# Minibinder mutations against a DNA starvation/stationary phase protection protein

The target was a bacterial DNA starvation/stationary phase protection protein.

Target sequence: MAQTTTREANKENERTQKARLRTPTGFKEEEAKEIAKQLNGVLADCFTLYLKAKNFHWHLSGPHFRDYHLLFEEQAQEIFRMIDPLAERVRRVGSTTIRSIGDIVRLQKLDDNNADFVEAADMLEELIEDNQILLARLRDARSCCEEYEDVGSTSLLEEWIDQTEKRIWFLYETSRPHLSGGH

Starting binder sequence: GPAPLNREENLARLDQVRRSAERQDSGILRRLARYVEEAIEEADTPEDFIRRIAARAEESLGPEDRRAFYRRLHRFFGADPDLAPPIQALIRQ

A model of the two together, with the target as the first chain:
């Protein structure tokens, strides 16, 4: 038997530990990796958008305070409810998911907003834009999952696509009193 | 005199803009990155930094596109208390 070096022993230990998180599935390892990559990307943006909606909820001011304060909280909670089902779906597909804030940062497509003051109208526009980016990401994830016949994932993604479209609709209609024309 | 630019922080924020432009395949963010990079090399003060970026936007963008551009500028740089006021002035105009 060939003698194992420390580096080779560490690699073998890593493979053994990773195998302990595998789930029996009908997916090949590479299929599960691609599905997980898409779902983890969506998950990272859910964390990001949840925090941004809460940030705007906390820092809101102005004449429409109560309406926007409640709307942003409602939407934040809806997005938060996606988080555990997303993460657990990745585990059911046979892969691993986000472990840290660092993972969120590496995977997020949305931008943070740390500005010292954001006007309420600008908060609405940013939330619309971010939900549109999330919507596109959800659609891409759905297409990937459909390619591999991952019906469990596409079912969840289709529901979340509809919810995201509803969030955009509410935000857009809320923003209309600020408009007398186009953009 | 005027507060000096925080070069290290501005370079870190430029890196954030560049990564976001690539992630989103965004022309407006690529333009922002370009103008910020130029301004980092040339500007002496926070006001000068923002003025130089705005001048480039006025040269190349129509009014509606400039507002969208300034909102992105604010998103990435508006946490800096020396940069936020001149950016907000651009947005309110």
């Amino acid at each position: 038997m060939a003698q194992t070096t420390t580096r080779e022993a560490n690699k073998e230990n890593e493979r053994t530990q990773k195998a302990r998180l595998r789930t029996p599935t009908g997916f090949k390892e590479e299929e599960a990796k691609e599905i997980a990559k898409q779902l983890n990307g969506v998950l990272a943006d859910c964390f990001t958008l949840y925090l941004k909606a809460k940030n705007f909820h906390w820092h809101l001011s102005g004449p429409h305070f109560r309406d926007y304060h409640l709307l942003f909280e409602e939407q934040a909670q809806e997005i938060f409810r996606m988080i555990d089902p997303l993460a657990e779906r990745v585990r059911r597909v046979g892969s691993t998911t986000i472990r840290s804030i660092g993972d969120i940062v590496r995977l997020q497509k949305l931008d943070d907003n740390n500005a010292d003051f954001v006007e309420a109208a600008d908060m609405l526009e940013e939330l619309i834009e971010d939900n549109q980016i999330l919507l596109a990401r959800l659609r891409d994830a759905r297409s990937c999952c459909e390619e591999y016949e991952d019906v469990g994932s596409t079912s969840l993604l289709e529901e979340w696509i509809d919810q995201t479209e509803k969030r955009i609709w509410f935000l857009y209609e809320t923003s209309r009193p600020h408009l007398s024309g186009g953009h | 005199g005027p507060a000096p630019l925080n070069r290290e922080e501005n370079l870190a924020r430029l890196d954030q803009v560049r990564r976001s432009a690539e992630r989103q395949d965004s022309g407006i963010l690529r333009r922002l990155a370009r103008y910020v990079e130029e301004a980092i090399e040339e500007a002496d003060t926070p006001e000068d930094f923002i003025r130089r970026i705005a001048a480039r936007a006025e040269e190349s963008l129509g009014p509606e596109d400039r507002r969208a551009f300034y909102r992105r500028l604010h998103r990435f740089f508006g946490a800096d208390p020396d940069l936020a006021p001149p950016i907000q002035a651009l947005i309110r105009q």

All structures and binding outcomes described here were computed, and none was measured.

## The target's Asp111 and acidic helix

The first mutant carried L29Y in binder helix 2, where leucine only grazed the target's Asp111. With this mutation, the binder was predicted to bind about as before, and the starting sequence remained the working design. Tyr29 packed against Asp111 and hydrogen-bonded to it, while binder Arg67 gained a salt bridge to target Glu125. Why these additions brought no benefit was unclear.

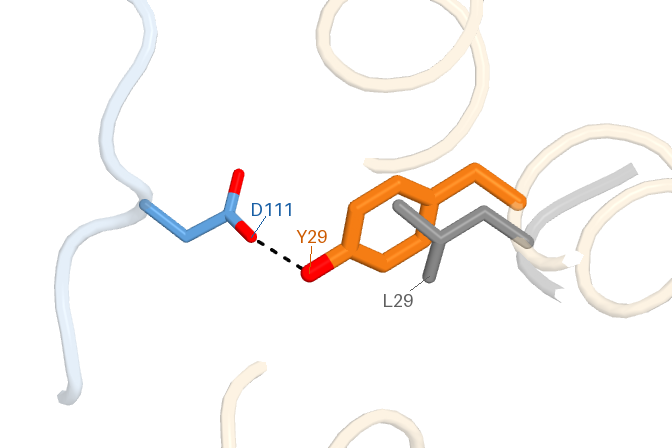
L29Y beside target Asp111, with the old side chain gray, the new one orange and target residues blue, as in the other close-ups. Dashes in these pictures mark polar contacts in a single prediction; a bond that most other predictions lack is treated as absent in the text.

F76Y altered a phenylalanine in binder helix 4 that rested against target Asp111. The predicted grip loosened, and the mutation was dropped. Tyr76 kept the packing and added a hydrogen bond to Asp111, which may not have repaid the cost of taking its hydroxyl out of water.

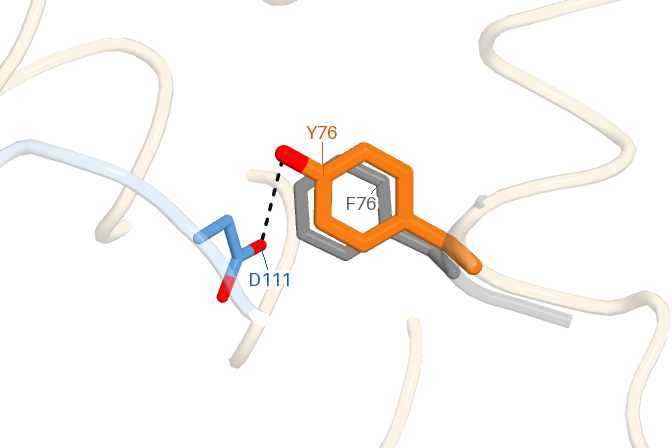
F76Y beside target Asp111.

R71E replaced a helix 4 arginine that packed against target Asp122 and formed a salt bridge with Glu125. For this variant, predicted affinity fell far below that of the working design, so Arg71 stayed. No reliable binding arrangement emerged, probably because the mutation both removed a favorable charge pair and set a negative charge against an acidic helix.

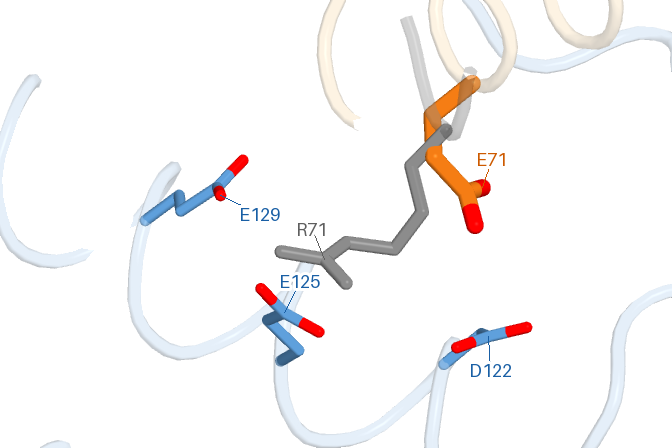
R71E with target Asp122, Glu125 and Glu129.

R75Q changed another helix 4 arginine, which lay against target Asn113 and Glu126 and formed salt bridges with Glu126 and Glu129. In the computational screen it weakened binding and was rejected. Gln75 still touched Asn113 and hydrogen-bonded to Glu126 and the Asp112 backbone, while binder Arg72 switched its salt bridge from Glu129 to Asp111. Neutral hydrogen bonds appeared to be a poor substitute for positive charge among these carboxylates.

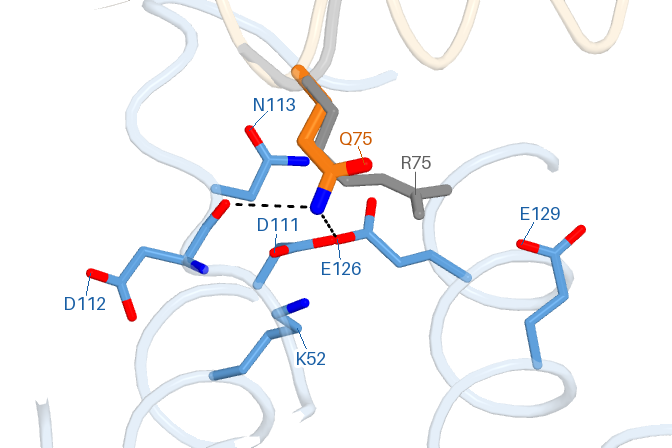
R75Q with target Lys52, Asp111, Asp112, Asn113, Glu126 and Glu129.

## Binder helix 4 and the adjoining loop

Y70R replaced a helix 4 tyrosine that had no persistent contact with the target. With it, the binder was expected to bind more avidly, and this mutant became the working design. Arg70 made no lasting contact either, but binder His74 gained a hydrogen bond to target Asp116, Ala84 packed against that same aspartate, and Arg75 added a salt bridge to Asp111. The benefit was presumably indirect, arising from a small shift in the helix or from added positive charge near an acidic surface.

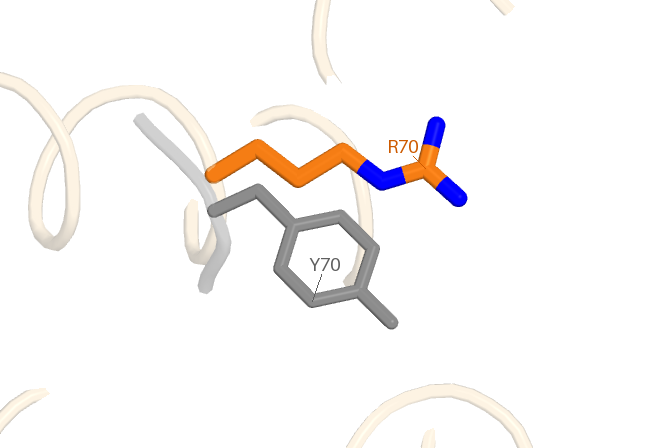
Y70R, with no target residue near enough to be drawn.

A79G removed the methyl group with which the binder loop after helix 4 leaned on target Asn114. The modelled hold on the target weakened, and alanine was retained. Gly79 only brushed Asn114, Ala115 and Asp116, suggesting that the lost packing mattered; glycine may also have made the loop more mobile.

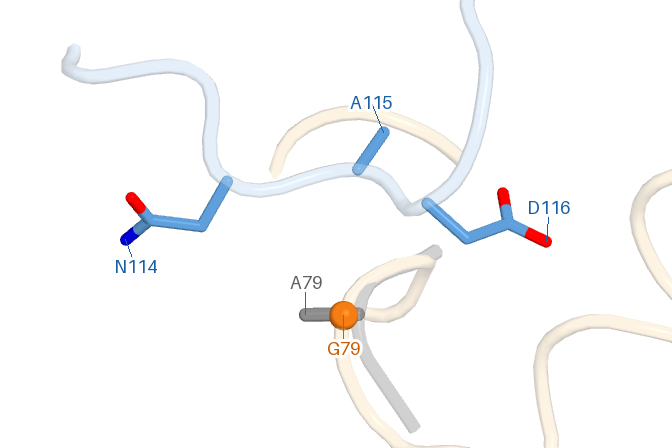
A79G with target Asn114, Ala115 and Asp116.

R75S shortened binder Arg75, which now paired with target Asp111, Glu126 and Glu129 and packed against Asn113 and Glu126, despite lying near the like-charged Lys52. Predicted affinity dropped sharply relative to the working design, and the mutation was discarded. The complex could not be modelled with confidence. Serine lacked both the charge and the reach of arginine, which might explain a heavier penalty than glutamine had incurred in the earlier background.

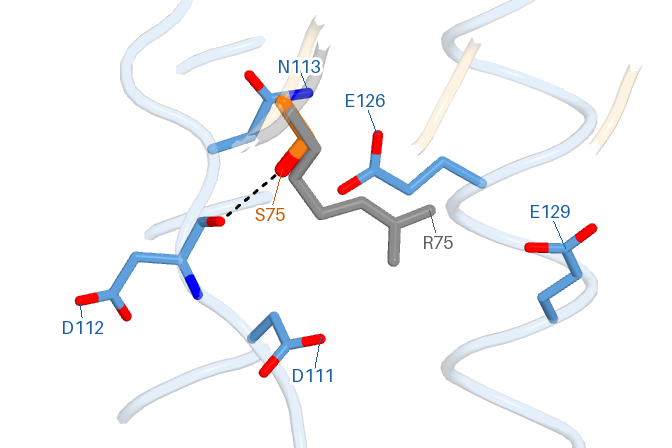
R75S with target Asp111, Asp112, Asn113, Glu126 and Glu129.

F76Y was then tested in the Y70R background, where binder Phe76 still rested on target Asp111. It was predicted to weaken binding severely and was again set aside. The hydroxyl bonded to Asp111 as before, and binder Arg71 gained a salt bridge to Glu125. However, binder Arg23 lost its hydrogen bond to the Leu110 backbone, and Ala84 came away from Asp116. Accommodating the hydroxyl may have disturbed the fit along the target loop.

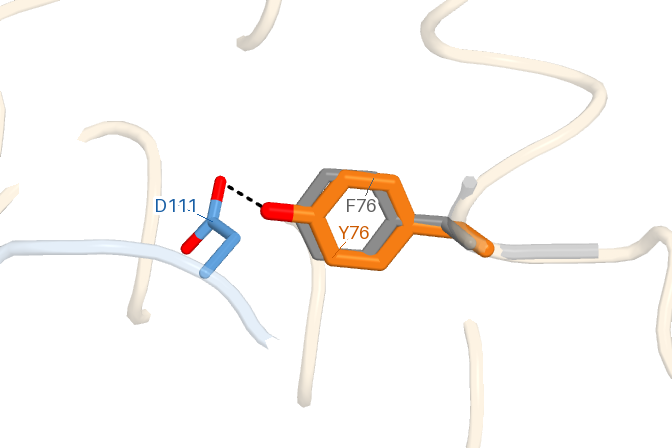
F76Y in the Y70R background, beside target Asp111.

## The target loop from Gln108 to Val118

R23H changed an arginine in binder helix 1 that hydrogen-bonded to the backbone of target Gln108, Lys109 and Leu110, packed against Lys109 and formed a salt bridge with Asp111. With histidine, the binder was expected to bind far less avidly, so the working design stood. His23 kept only the Lys109 packing, and binder His74, Ala84 and Gln88 all lost contacts with target Asp116. A shorter, mostly neutral side chain probably could not engage the backbone and the carboxylate together.

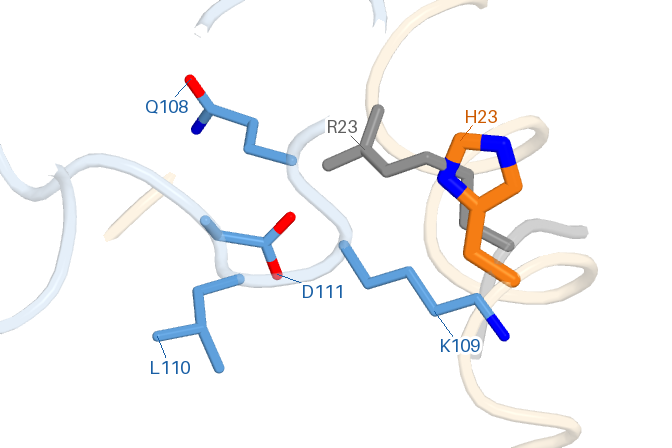
R23H with target Gln108, Lys109, Leu110 and Asp111.

H74N altered a helix 4 histidine that packed against target Ala115 and Val118 and hydrogen-bonded to Asp116 and the Phe117 backbone. The predicted grip tightened, making Y70R/H74N the working design. Asn74 retained only the Phe117 backbone bond, while binder Gln88 gave up its hydrogen bond to Asp116 and packed against Phe117. The smaller amide may have let the loop settle more comfortably, although the contacts alone did not explain the gain.

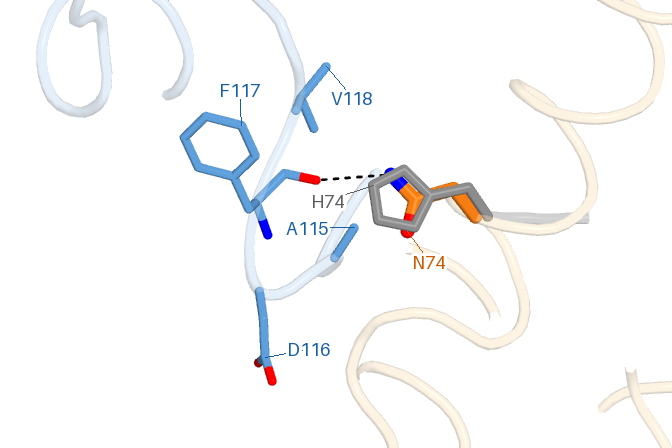
H74N with target Ala115, Asp116, Phe117 and Val118.

R23W placed a bulky aromatic group where binder Arg23 still engaged the backbone of target Gln108 and Lys109, the Lys109 side chain and Asp111. The variant's computed affinity fell steeply, and arginine was kept. Trp23 found no stable contact with the target. Together with the histidine result, this suggested that a ring could not replace arginine's flexible length, charge and hydrogen-bond donors.

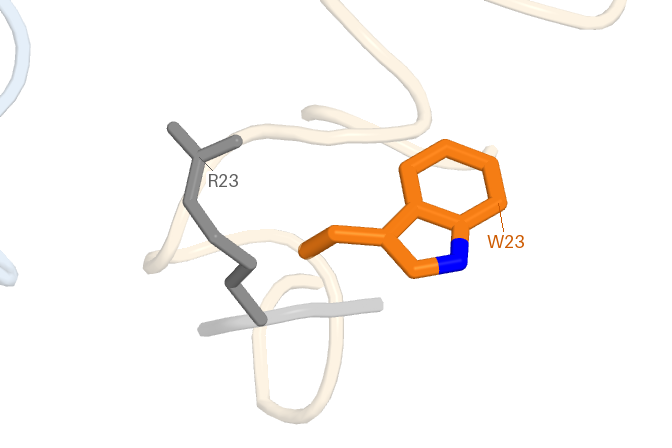
R23W, with the old binder laid onto the new pose and no target residue near enough to be drawn.

A84Q lengthened an alanine in binder helix 5 that at this stage only skimmed target Asp116. The screen predicted essentially unchanged binding, and the mutation was not carried forward. Gln84 packed against Asp116 without forming a hydrogen bond, so the position seemed to tolerate extra length without profiting from it.

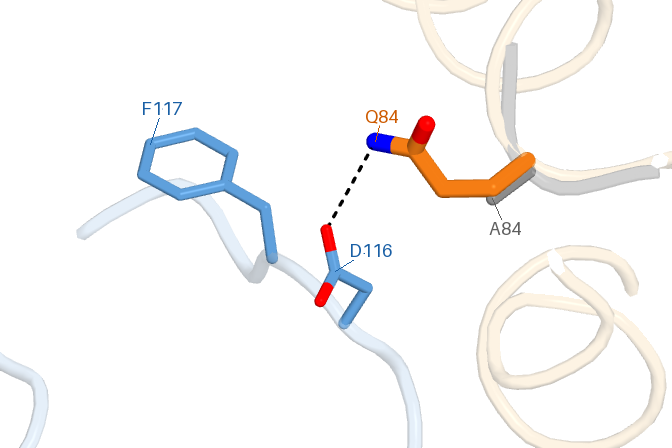
A84Q with target Asp116 and Phe117.

## Around the target's Asp111 and Asn114

L29H revisited the helix 2 leucine that lay at the edge of contact with target Asp111. With this mutation, the binder was predicted to bind more avidly, and L29H/Y70R/H74N became the working design. His29 hydrogen-bonded to Asp111, and binder Arg67 gained a salt bridge to target Asp122. Tyrosine had also bonded to Asp111 without benefit, so that bond alone was an insufficient explanation. Histidine's more compact ring may have fitted better, but the two were tested in different backgrounds.

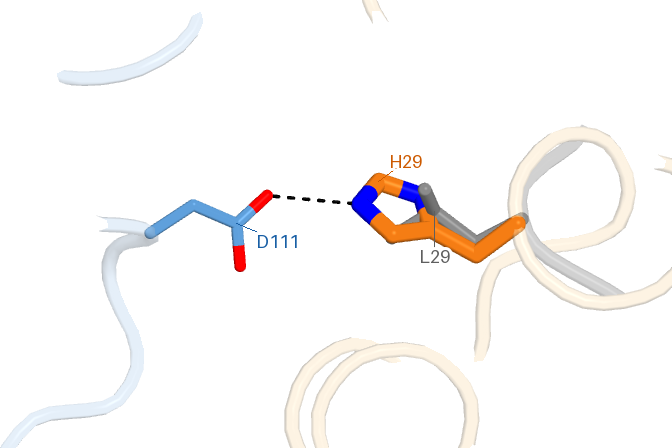
L29H beside target Asp111.

A79P introduced proline into the binder loop, where alanine packed against target Asn114. The modelled grip stayed much as it was, and the working design kept Ala79. Pro79 touched both Asn114 and Ala115, and binder Arg23 gained packing against target Gln108. Considered alongside glycine, this suggested that a small nonpolar side chain was useful here and that further contact added little.

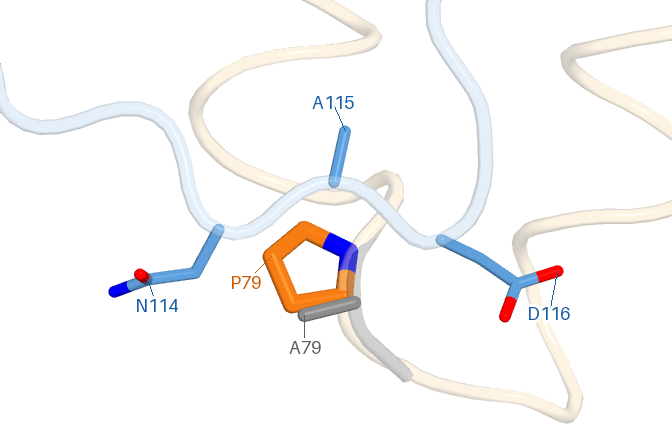
A79P with target Asn114, Ala115 and Asp116.

S20V replaced a serine in binder helix 1 whose hydroxyl hydrogen-bonded to target Asp111. Predicted affinity for this variant fell far below that of the working design, and it was rejected. Val20 merely packed against Asp111, probably leaving the carboxylate short of a polar partner and crowded by a branched, nonpolar group.

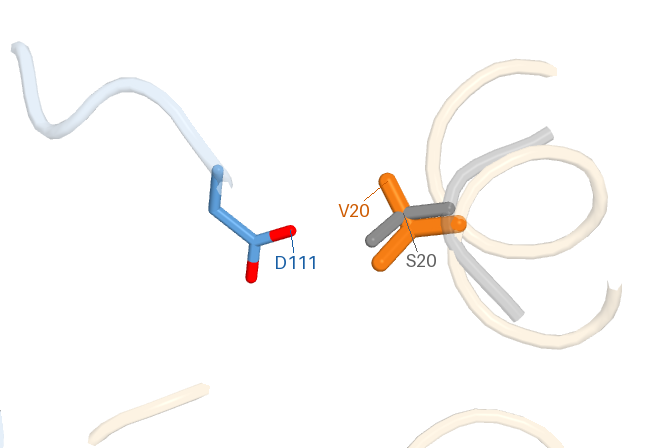
S20V beside target Asp111.

## What the target wants from a binder

The best design overall was L29H/Y70R/H74N. It had a confidently modelled interface and was predicted to bind far better than the starting binder.

Final binder sequence: GPAPLNREENLARLDQVRRSAERQDSGIHRRLARYVEEAIEEADTPEDFIRRIAARAEESLGPEDRRAFRRRLNRFFGADPDLAPPIQALIRQ

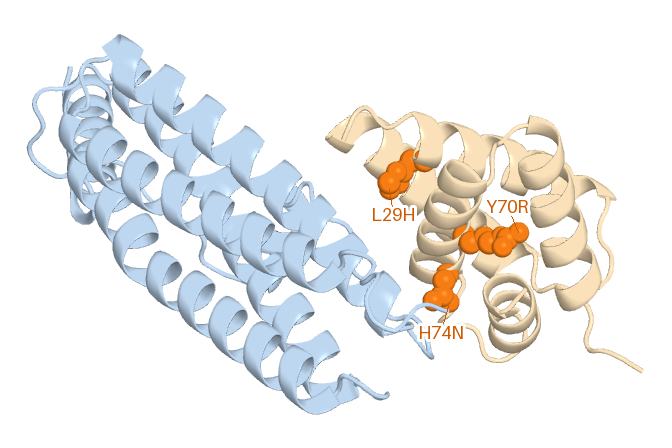
The whole final complex, with the target pale blue, the binder pale orange and the side chains that differ from the start shown as orange spheres.

The predictions favored surrounding target Asp111 with well-fitted polar partners: a small hydroxyl at binder position 20, a histidine at 29, and an arginine at 23 that also reached the target's loop backbone. Binder Gln24, never varied, contributed to the same network, and position 76 was better served by phenylalanine than by tyrosine.

Against the target's acidic Asp122, Glu125, Glu126 and Glu129, the predictions favored long, positive side chains, particularly binder Arg71 and Arg75. The untested Arg67 and Arg72 added salt bridges, and Arg70 appeared to help indirectly. Along the target loop from Asn114 to Phe117, they favored a compact amide at binder position 74 and alanine or proline at 79, with backbone hydrogen bonds from Gly78 and Gln88.

The changes to avoid in the binder, according to the predictions, were negative charge at 71, loss of charge at 75, rings at 23, valine at 20, glycine at 79 and an added hydroxyl at 76. An extra hydrogen bond or packing contact did not by itself ensure stronger predicted binding.